Researcher: Which surface does this nanobody cover on its target, a bacterial anti-sigma factor antagonist?

Target: MKKEPAPSNTRPRENRSNVVPLKGEIDLHVSPTVTAALNDVIDKKPERLVVDLSDVSYIDSAGLATLIQAMQKVEGYGGKFMLAGLQETVRSIFEISRLDQVFQIFPDADAALAG

Starting nanobody: QLQLVESGGGLVQAGGSLRLSCTASGRTYLMGWFRQGPGKEREFVASISESGGSTYYADSVKGRFTISRDNAKNTLYLQMNSLKSEDTAVYYCAKASVVVNDDVNLDEVLVSVWGKGTRVTVSS

The two are predicted to dock like this:
């Protein structure tokens, strides 16, 4: 039920979906930066958060932990956490760690938004 | 392996201008320039988002330097105007290892690839 119409310069988001592209290599060195950036989005409590990994060429255990923590926060408030666009080498890392069974993974961000 | 090659350094008189270039051997995302003056630590100069839509400058160069990029040529530029003797340094092209949401903030710890540097000397 909509109780108020959206005003000019309107409410910042209807809290539906957010796509966060990550690009590059995610390791221990940069994990705090990635965590902080993800938390900025998570603090707005989107109903769906899609992390687009299509330009991520490498991720290590610290990077995986960052994604797990983000997923836990999103699921904690009832949102959906999804990954999209895993390159083959990165997907192999998820499969070795069996995290492909933990995350909802889609071929690209468009597919994740449609689901 | 990604490589960054700088050019355009040289000797210039105070008040003059130089344009530095940095050609990347492949696609890059968040890019920037750092410099190291004589007896000083390397310091941030400017950065630019992948799209070129966002830029960020150190206070010491604001209004005098302009960072830009041409993604079709995989080339990053630094236009340096109103040069001062304090701008004398080796200038390094830098590529961030990671970027989130096309951010423009580039700390040195995030740099994964450095150019070999190009020397700029500003004579008084």
């Amino acid at each position: 039920m909509k109780k108020e119409p959206a005003p000019s310069n309107t409410r910042p988001r209807e809290n539906r979906s957010n796509v966060v592209p990550l690009k590059g290599e995610i390791d221990l060195h940069v994990s705090p930066t990635v965590t902080a950036a993800l938390n900025d989005v998570i603090d707005k409590k989107p109903e769906r958060l899609v992390v687009d990994l299509s330009d991520v060429s490498y991720i290590d255990s610290a990077g995986l932990a960052t994604l797990i923590q983000a997923m836990q926060k999103v699921e904690g408030y009832g949102g959906k956490f999804m990954l999209a666009g895993l390159q083959e080498t990165v997907r192999s890392i998820f499969e070795i760690s069996r995290l492909d069974q933990v995350f909802q993974i889609f071929p690209d961000a468009d597919a994740a938004l449609a689901g | 392996q990604l490589q960054l090659v700088e050019s355009g350094g040289g000797l210039v008189q105070a008040g003059g201008s130089l344009r530095l270039s940095c050609t990347a051997s492949g696609r890059t995302y968040l890019m920037g320039w750092f410099r190291q003056g004589p007896g000083k630590e390397r310091e941030f100069v400017a950065s630019i988002s992948e799209s070129g839509g966002s830029t960020y400058y150190a206070d010491s160069v604001k209004g005098r330097f302009t960072i830009s990029r041409d993604n079709a040529k995989n080339t990053l530029y630094l236009q340096m105007n109103s040069l001062k003797s304090e701008d004398t340094a080796v200038y390094y092209c830098a590529k961030a290892s990671v970027v989130v949401n096309d951010d423009v903030n580039l700390d040195e710890v995030l740099v994964s690839v450095w150019g070999k540097g190009t020397r700029v000397t500003v004579s008084s």

Modeller: It covers the target's strand from V19 to K23, the loop from G24 to D27, and a helical face bearing H29, V30, T33, V34 and A37. Numbering is sequential along each chain, without an antibody scheme. All structures and outcomes here are computed, not measured. Each variant is compared with the reference, the best design so far.

Researcher: Binder V99 makes a backbone hydrogen bond with target K23. With V99I, is binding tightened or loosened?

Modeller: Greatly loosened, by the look of the prediction. No reliable pose emerges, so crowding by the extra methyl group is only a guess.

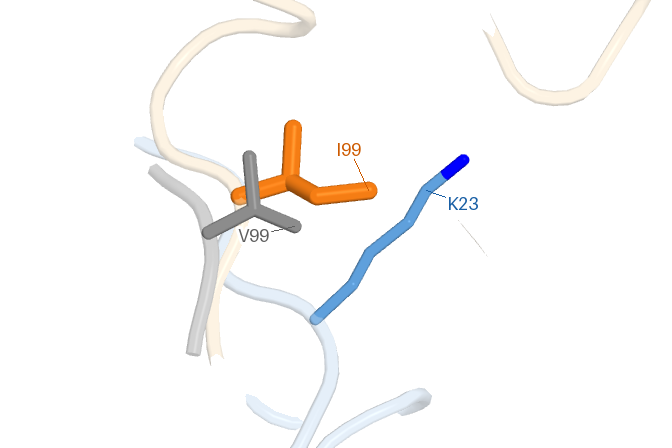
V99I beside target K23, with the old side chain gray, the new one orange and target residues blue. Dashes in these pictures mark polar contacts in a single prediction; the text counts only contacts that most of the models share.

Researcher: Binder V98 rests against target V30 and V34. Is binding preserved, improved or reduced following V98D?

Modeller: Reduced, in the prediction. The pose is uncertain, but burying a charge against two valines is probably costly.

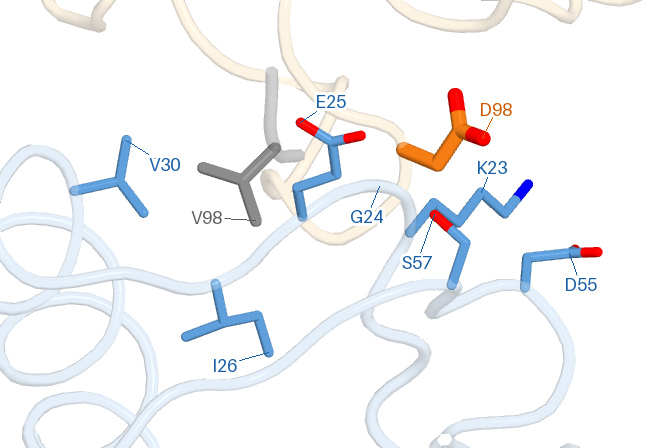
V98D laid onto the reference pose, near target K23, G24, E25, I26 and V30.

Researcher: Binder E50 forms a salt bridge with target K23. Does E50L compromise recognition?

Modeller: Yes, predicted recognition is badly compromised, with no dependable placement. Leucine cannot pair with lysine's charge, which may be why.

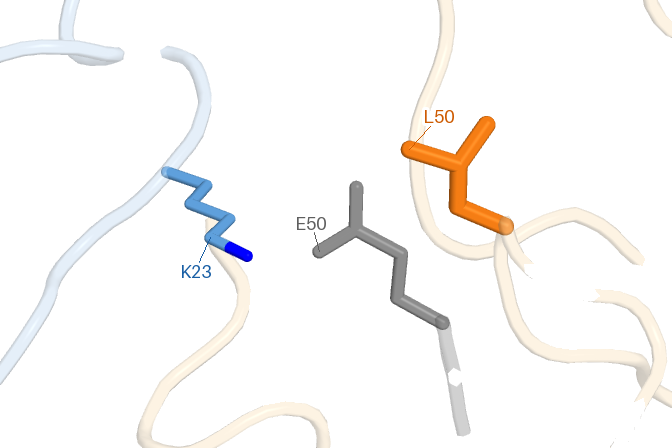
E50L beside target K23.

Researcher: Binder S97 and N101 pair backbone to backbone with target E25 and P21, respectively. Would S97K with N101A likely compromise the binder's hold?

Modeller: Yes, the expected hold is far weaker. The complex is unresolved, and neither change can be blamed alone.

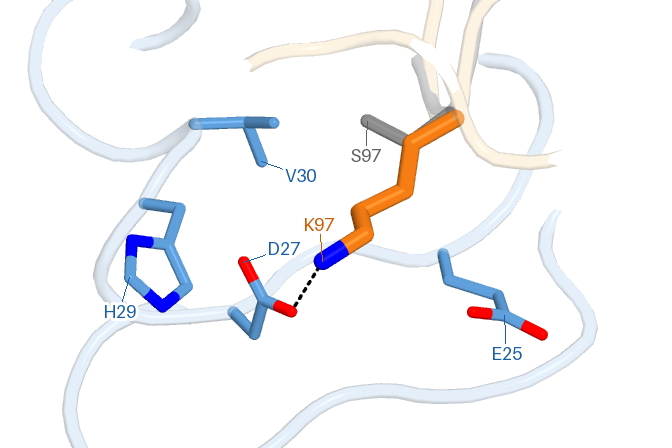
S97K near target E25, D27, H29 and V30.

Researcher: Binder V100 nestles against target L22, V34 and A37. Is the V100I variant a stronger binder?

Modeller: Yes, it is predicted to be stronger and becomes the reference. I100 keeps those partners and adds target T33, although binder V98 loses target V34. The longer side chain seems to fill the hydrophobic space between strand and helix better.

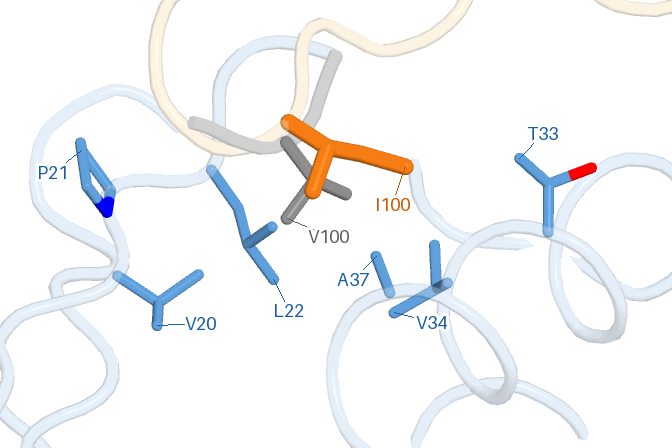
V100I among target L22, T33, V34 and A37.

Researcher: Binder N101 touches target V20 and bonds to the backbone of P21. Tell me whether N101V affects binding.

Modeller: It seems to: modelled binding weakens sharply. No trustworthy pose shows why, though valine lacks asparagine's polar amide and branches closer to the backbone.

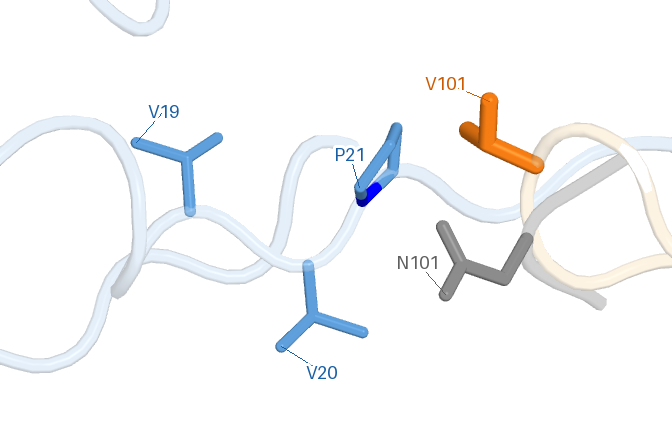
N101V beside target V19, V20 and P21.

Researcher: Binder D102 has a salt bridge to target K23 in this reference. Does D102S tighten or loosen binding?

Modeller: It loosens predicted binding greatly and leaves the placement uncertain. Neutral serine presumably cannot replace an acid beside that lysine.

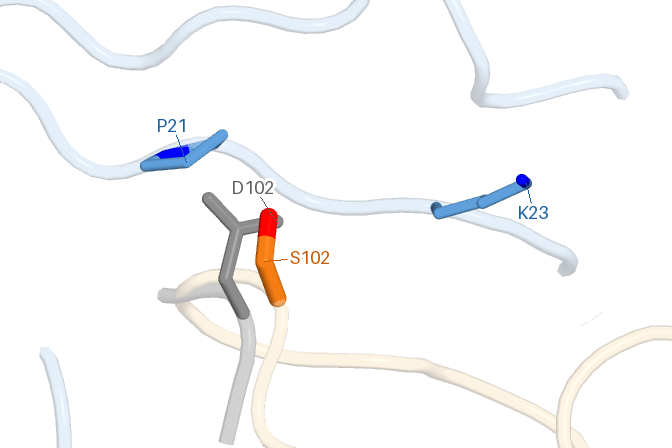
D102S near target P21 and K23.

Researcher: Binder V98 now leans only on target V30. Is binding preserved, improved or reduced with V98F?

Modeller: Much reduced, as computed. The ring reaches target L22, I26, V30, T33 and V34, but binder I100 loses T33 and V34. Target K23 trades binder D102 for E50, and binder N101 gains packing against target P21. The ring probably competes with its neighbour for the helix.

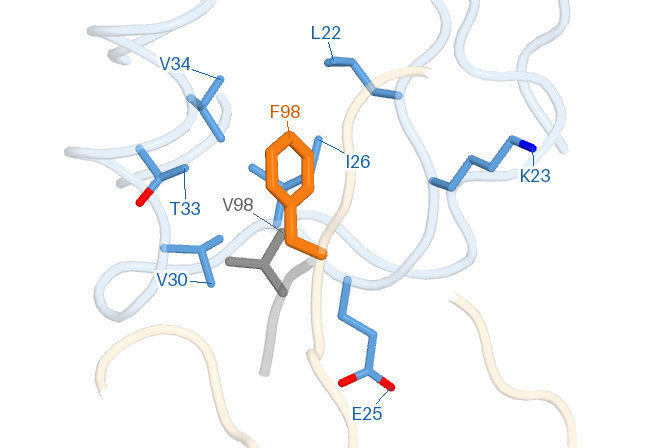
V98F among target L22, I26, V30, T33 and V34.

Researcher: Binder V99 lies against target K23 as well as bonding to its backbone. Does V99Y compromise recognition?

Modeller: Yes, severely, in the prediction. Tyrosine keeps both interactions, while target K23 again switches from binder D102 to E50 and binder N101 settles against target P21. Extra bulk may disturb the arrangement, but the contacts don't explain so large a loss.

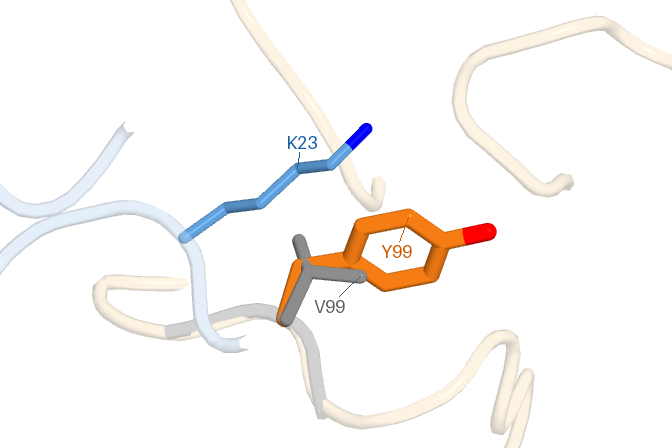
V99Y beside target K23.

Researcher: Would V99K, replacing that same valine against target K23, likely compromise the hold?

Modeller: Yes, the predicted hold is far weaker, with no credible pose. Two lysines may repel, but isoleucine and tyrosine also fare poorly, so size is the likelier common cause.

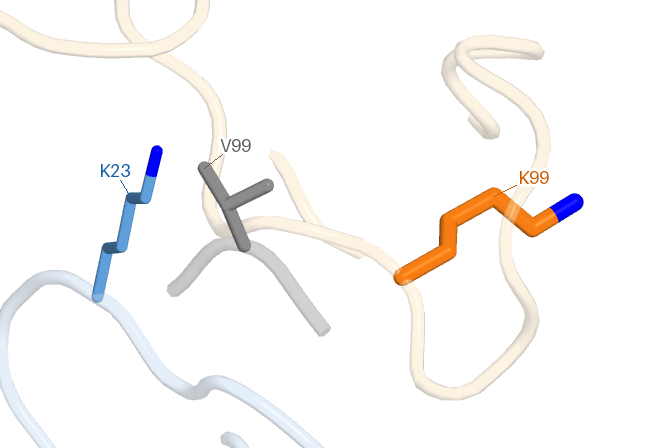
V99K laid onto the reference pose, beside target K23.

Researcher: Binder S97 bonds to the backbone of target E25, and binder L110 covers target V30 and T33. Is the variant with S97Y and L110Y a stronger binder?

Modeller: No, it is modelled as far weaker and has no settled position. Either ring could be too bulky.

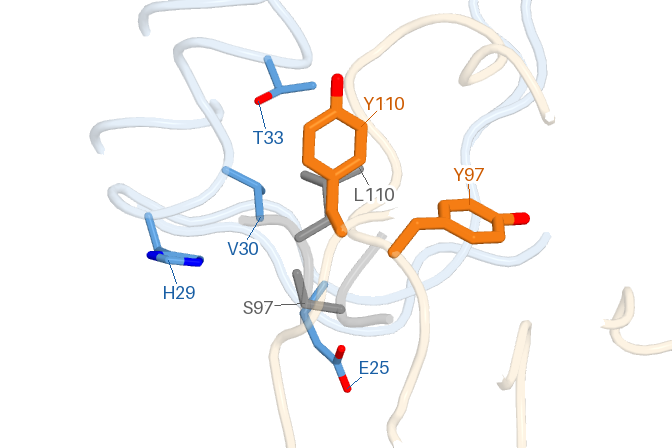
S97Y and L110Y laid onto the reference pose, near target E25, H29, V30 and T33.

Researcher: Tell me whether S97Y with L110H, at those same contacts, affects binding.

Modeller: It seems to: predicted binding weakens greatly, again without a reliable pose. Every variant enlarging binder S97 suffers, which suggests limited room, but none isolates that change.

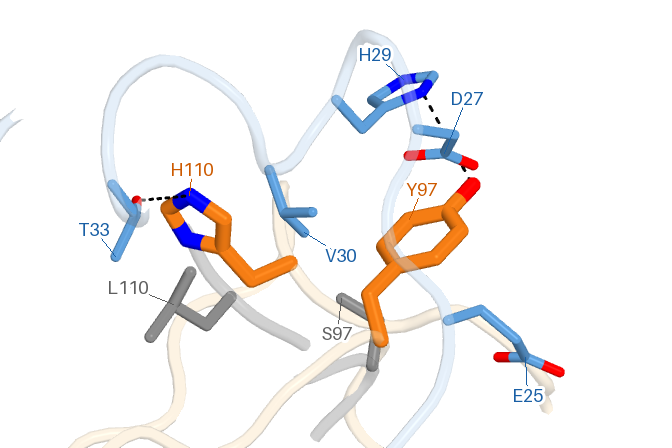
S97Y and L110H near target E25, D27, H29, V30 and T33.

Researcher: With N101S, replacing the asparagine against target V20 and P21, is binding tightened or loosened?

Modeller: Loosened a great deal, by the look of the prediction. The geometry is uncertain, but polarity alone seems insufficient without asparagine's length and shape.

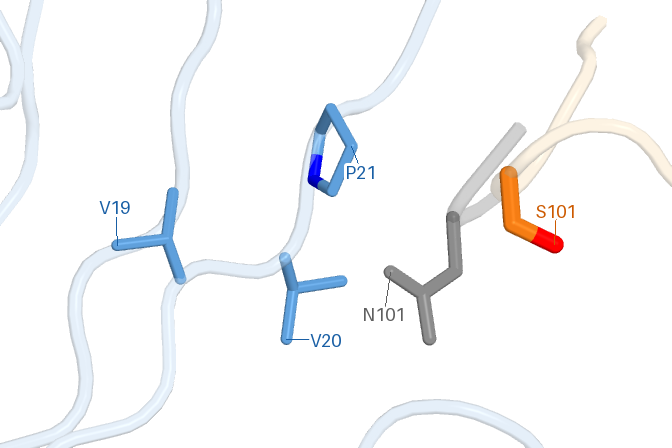
N101S beside target V19, V20 and P21.

Researcher: Binder R27 forms a salt bridge with target D55. Is binding preserved, improved or reduced following R27Y?

Modeller: Improved, as computed, so R27Y joins V100I in the reference. The tyrosine makes no lasting contact with the target. The bridge appears dispensable, but the contacts leave the gain unexplained.

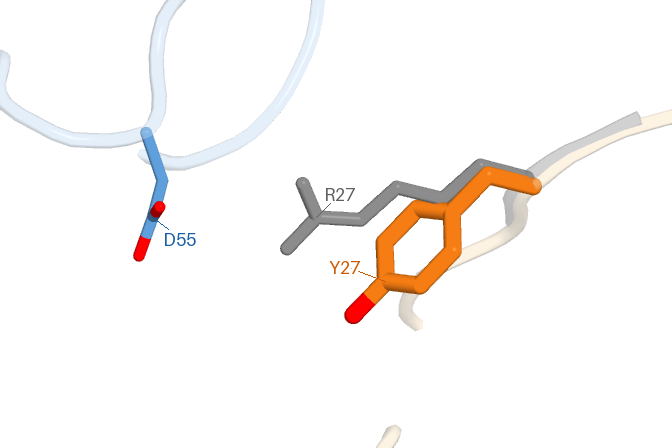
R27Y with target D55.

Researcher: Binder K95 only grazes target E25. Does K95R compromise recognition?

Modeller: Yes, predicted recognition is compromised, even though arginine forms a salt bridge with target E25. Accommodating and desolvating the larger group may cost more than the pairing returns.

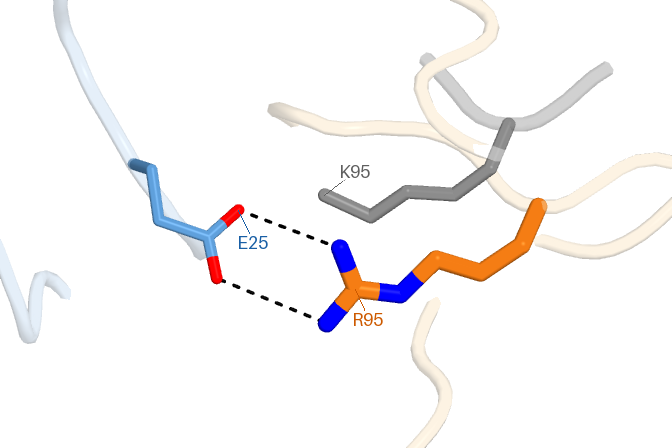
K95R beside target E25.

Researcher: Binder N101 still meets target V20 and P21. Would N101G likely compromise the hold?

Modeller: Yes, the expected hold is far weaker. Glycine keeps the backbone bond to target P21 but gives up V20. Binder D102 loses its bridge to target K23, while binder V99 gains packing there. Together with the valine and serine variants, this suggests that asparagine's side chain helps seat this stretch of the binder.

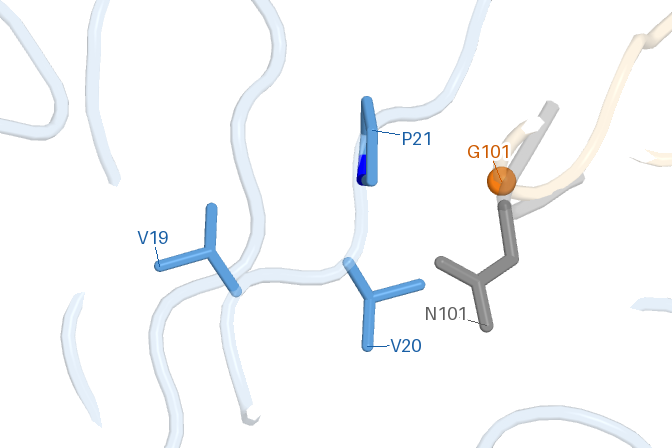
N101G beside target V19, V20 and P21.

Researcher: Binder E50 only brushes target K23 in this reference. Is the E50T variant a stronger binder?

Modeller: No, it is predicted to be far weaker. Threonine has no persistent target contact, though binder V99 gains packing against target K23. As with leucine, losing negative charge near that lysine may matter, even when the salt bridge is absent.

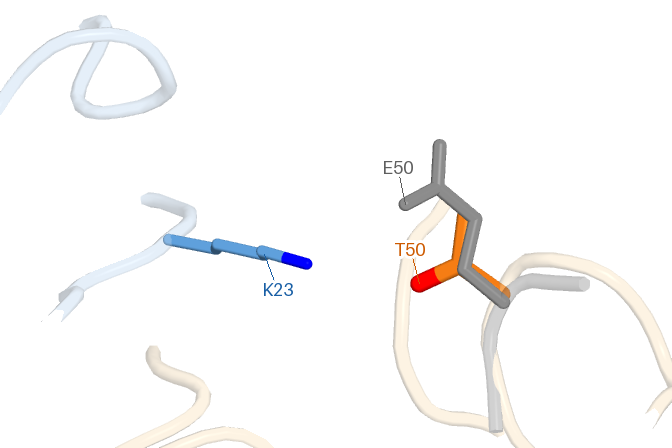
E50T with target K23.

Researcher: Binder Y29 lies against target K23, G24 and D55, while binder S112 has no regular partner on the target. Tell me whether Y29M with S112K affects binding.

Modeller: It seems to: predicted binding improves, and both changes are kept. The pose shifts, and binder M29 retains target K23 and G24 but leaves D55. Binder K112 forms a salt bridge with target D27 and rests against H29, while binder D102 loses its bridge to target K23. The new charge pair plausibly helps, but neither change can be credited alone.

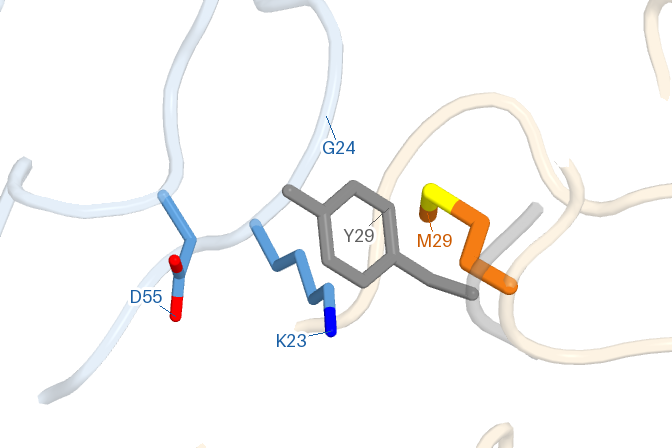
Y29M near target K23, G24 and D55.

Researcher: Which design is best overall?

Modeller: The one carrying R27Y, Y29M, V100I and S112K. Its predicted binding is far better than the starting design's, and its interface is modelled with confidence.

Its sequence: QLQLVESGGGLVQAGGSLRLSCTASGYTMLMGWFRQGPGKEREFVASISESGGSTYYADSVKGRFTISRDNAKNTLYLQMNSLKSEDTAVYYCAKASVVINDDVNLDEVLVKVWGKGTRVTVSS

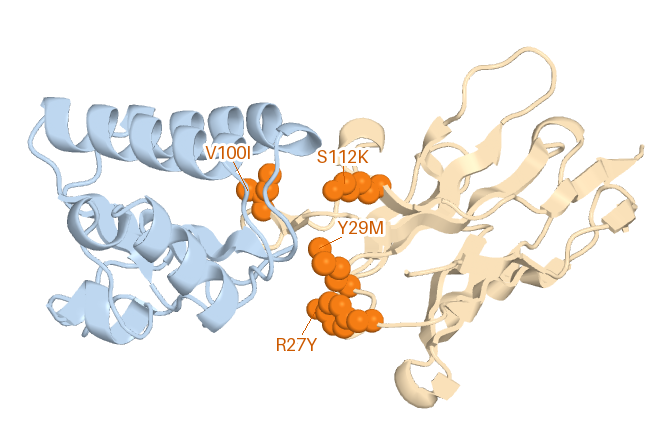
The whole final complex, with the target pale blue, the binder pale orange and the side chains that differ from the start as orange spheres.

Researcher: What does this target want from a binder?

Modeller: The predictions favor a binder segment running along the target's strand and loop, with S97, V99 and N101 bonding backbone to backbone with target E25, K23 and P21. Side chains matter even there: valine is preferred at 99 and asparagine at 101, while the case for a small residue at 97 rests only on paired changes.

Against the target helix, they favor aliphatic binder residues: a compact valine at 98, the longer isoleucine at 100 and, less certainly, leucine at 110. They also favor keeping the binder's acids E50 and D102 near target K23, whichever makes the bridge. Elsewhere on the binder, tyrosine outranks arginine at 27, and M29 with K112 is favored as a pair, the lysine reaching target D27 and H29.

They disfavor an acid or a ring at binder position 98, larger residues at 99, replacing N101, removing either acid near target K23, and arginine at 95. Added contacts alone are a poor guide, since F98 and R95 both gain some and are still predicted to bind worse.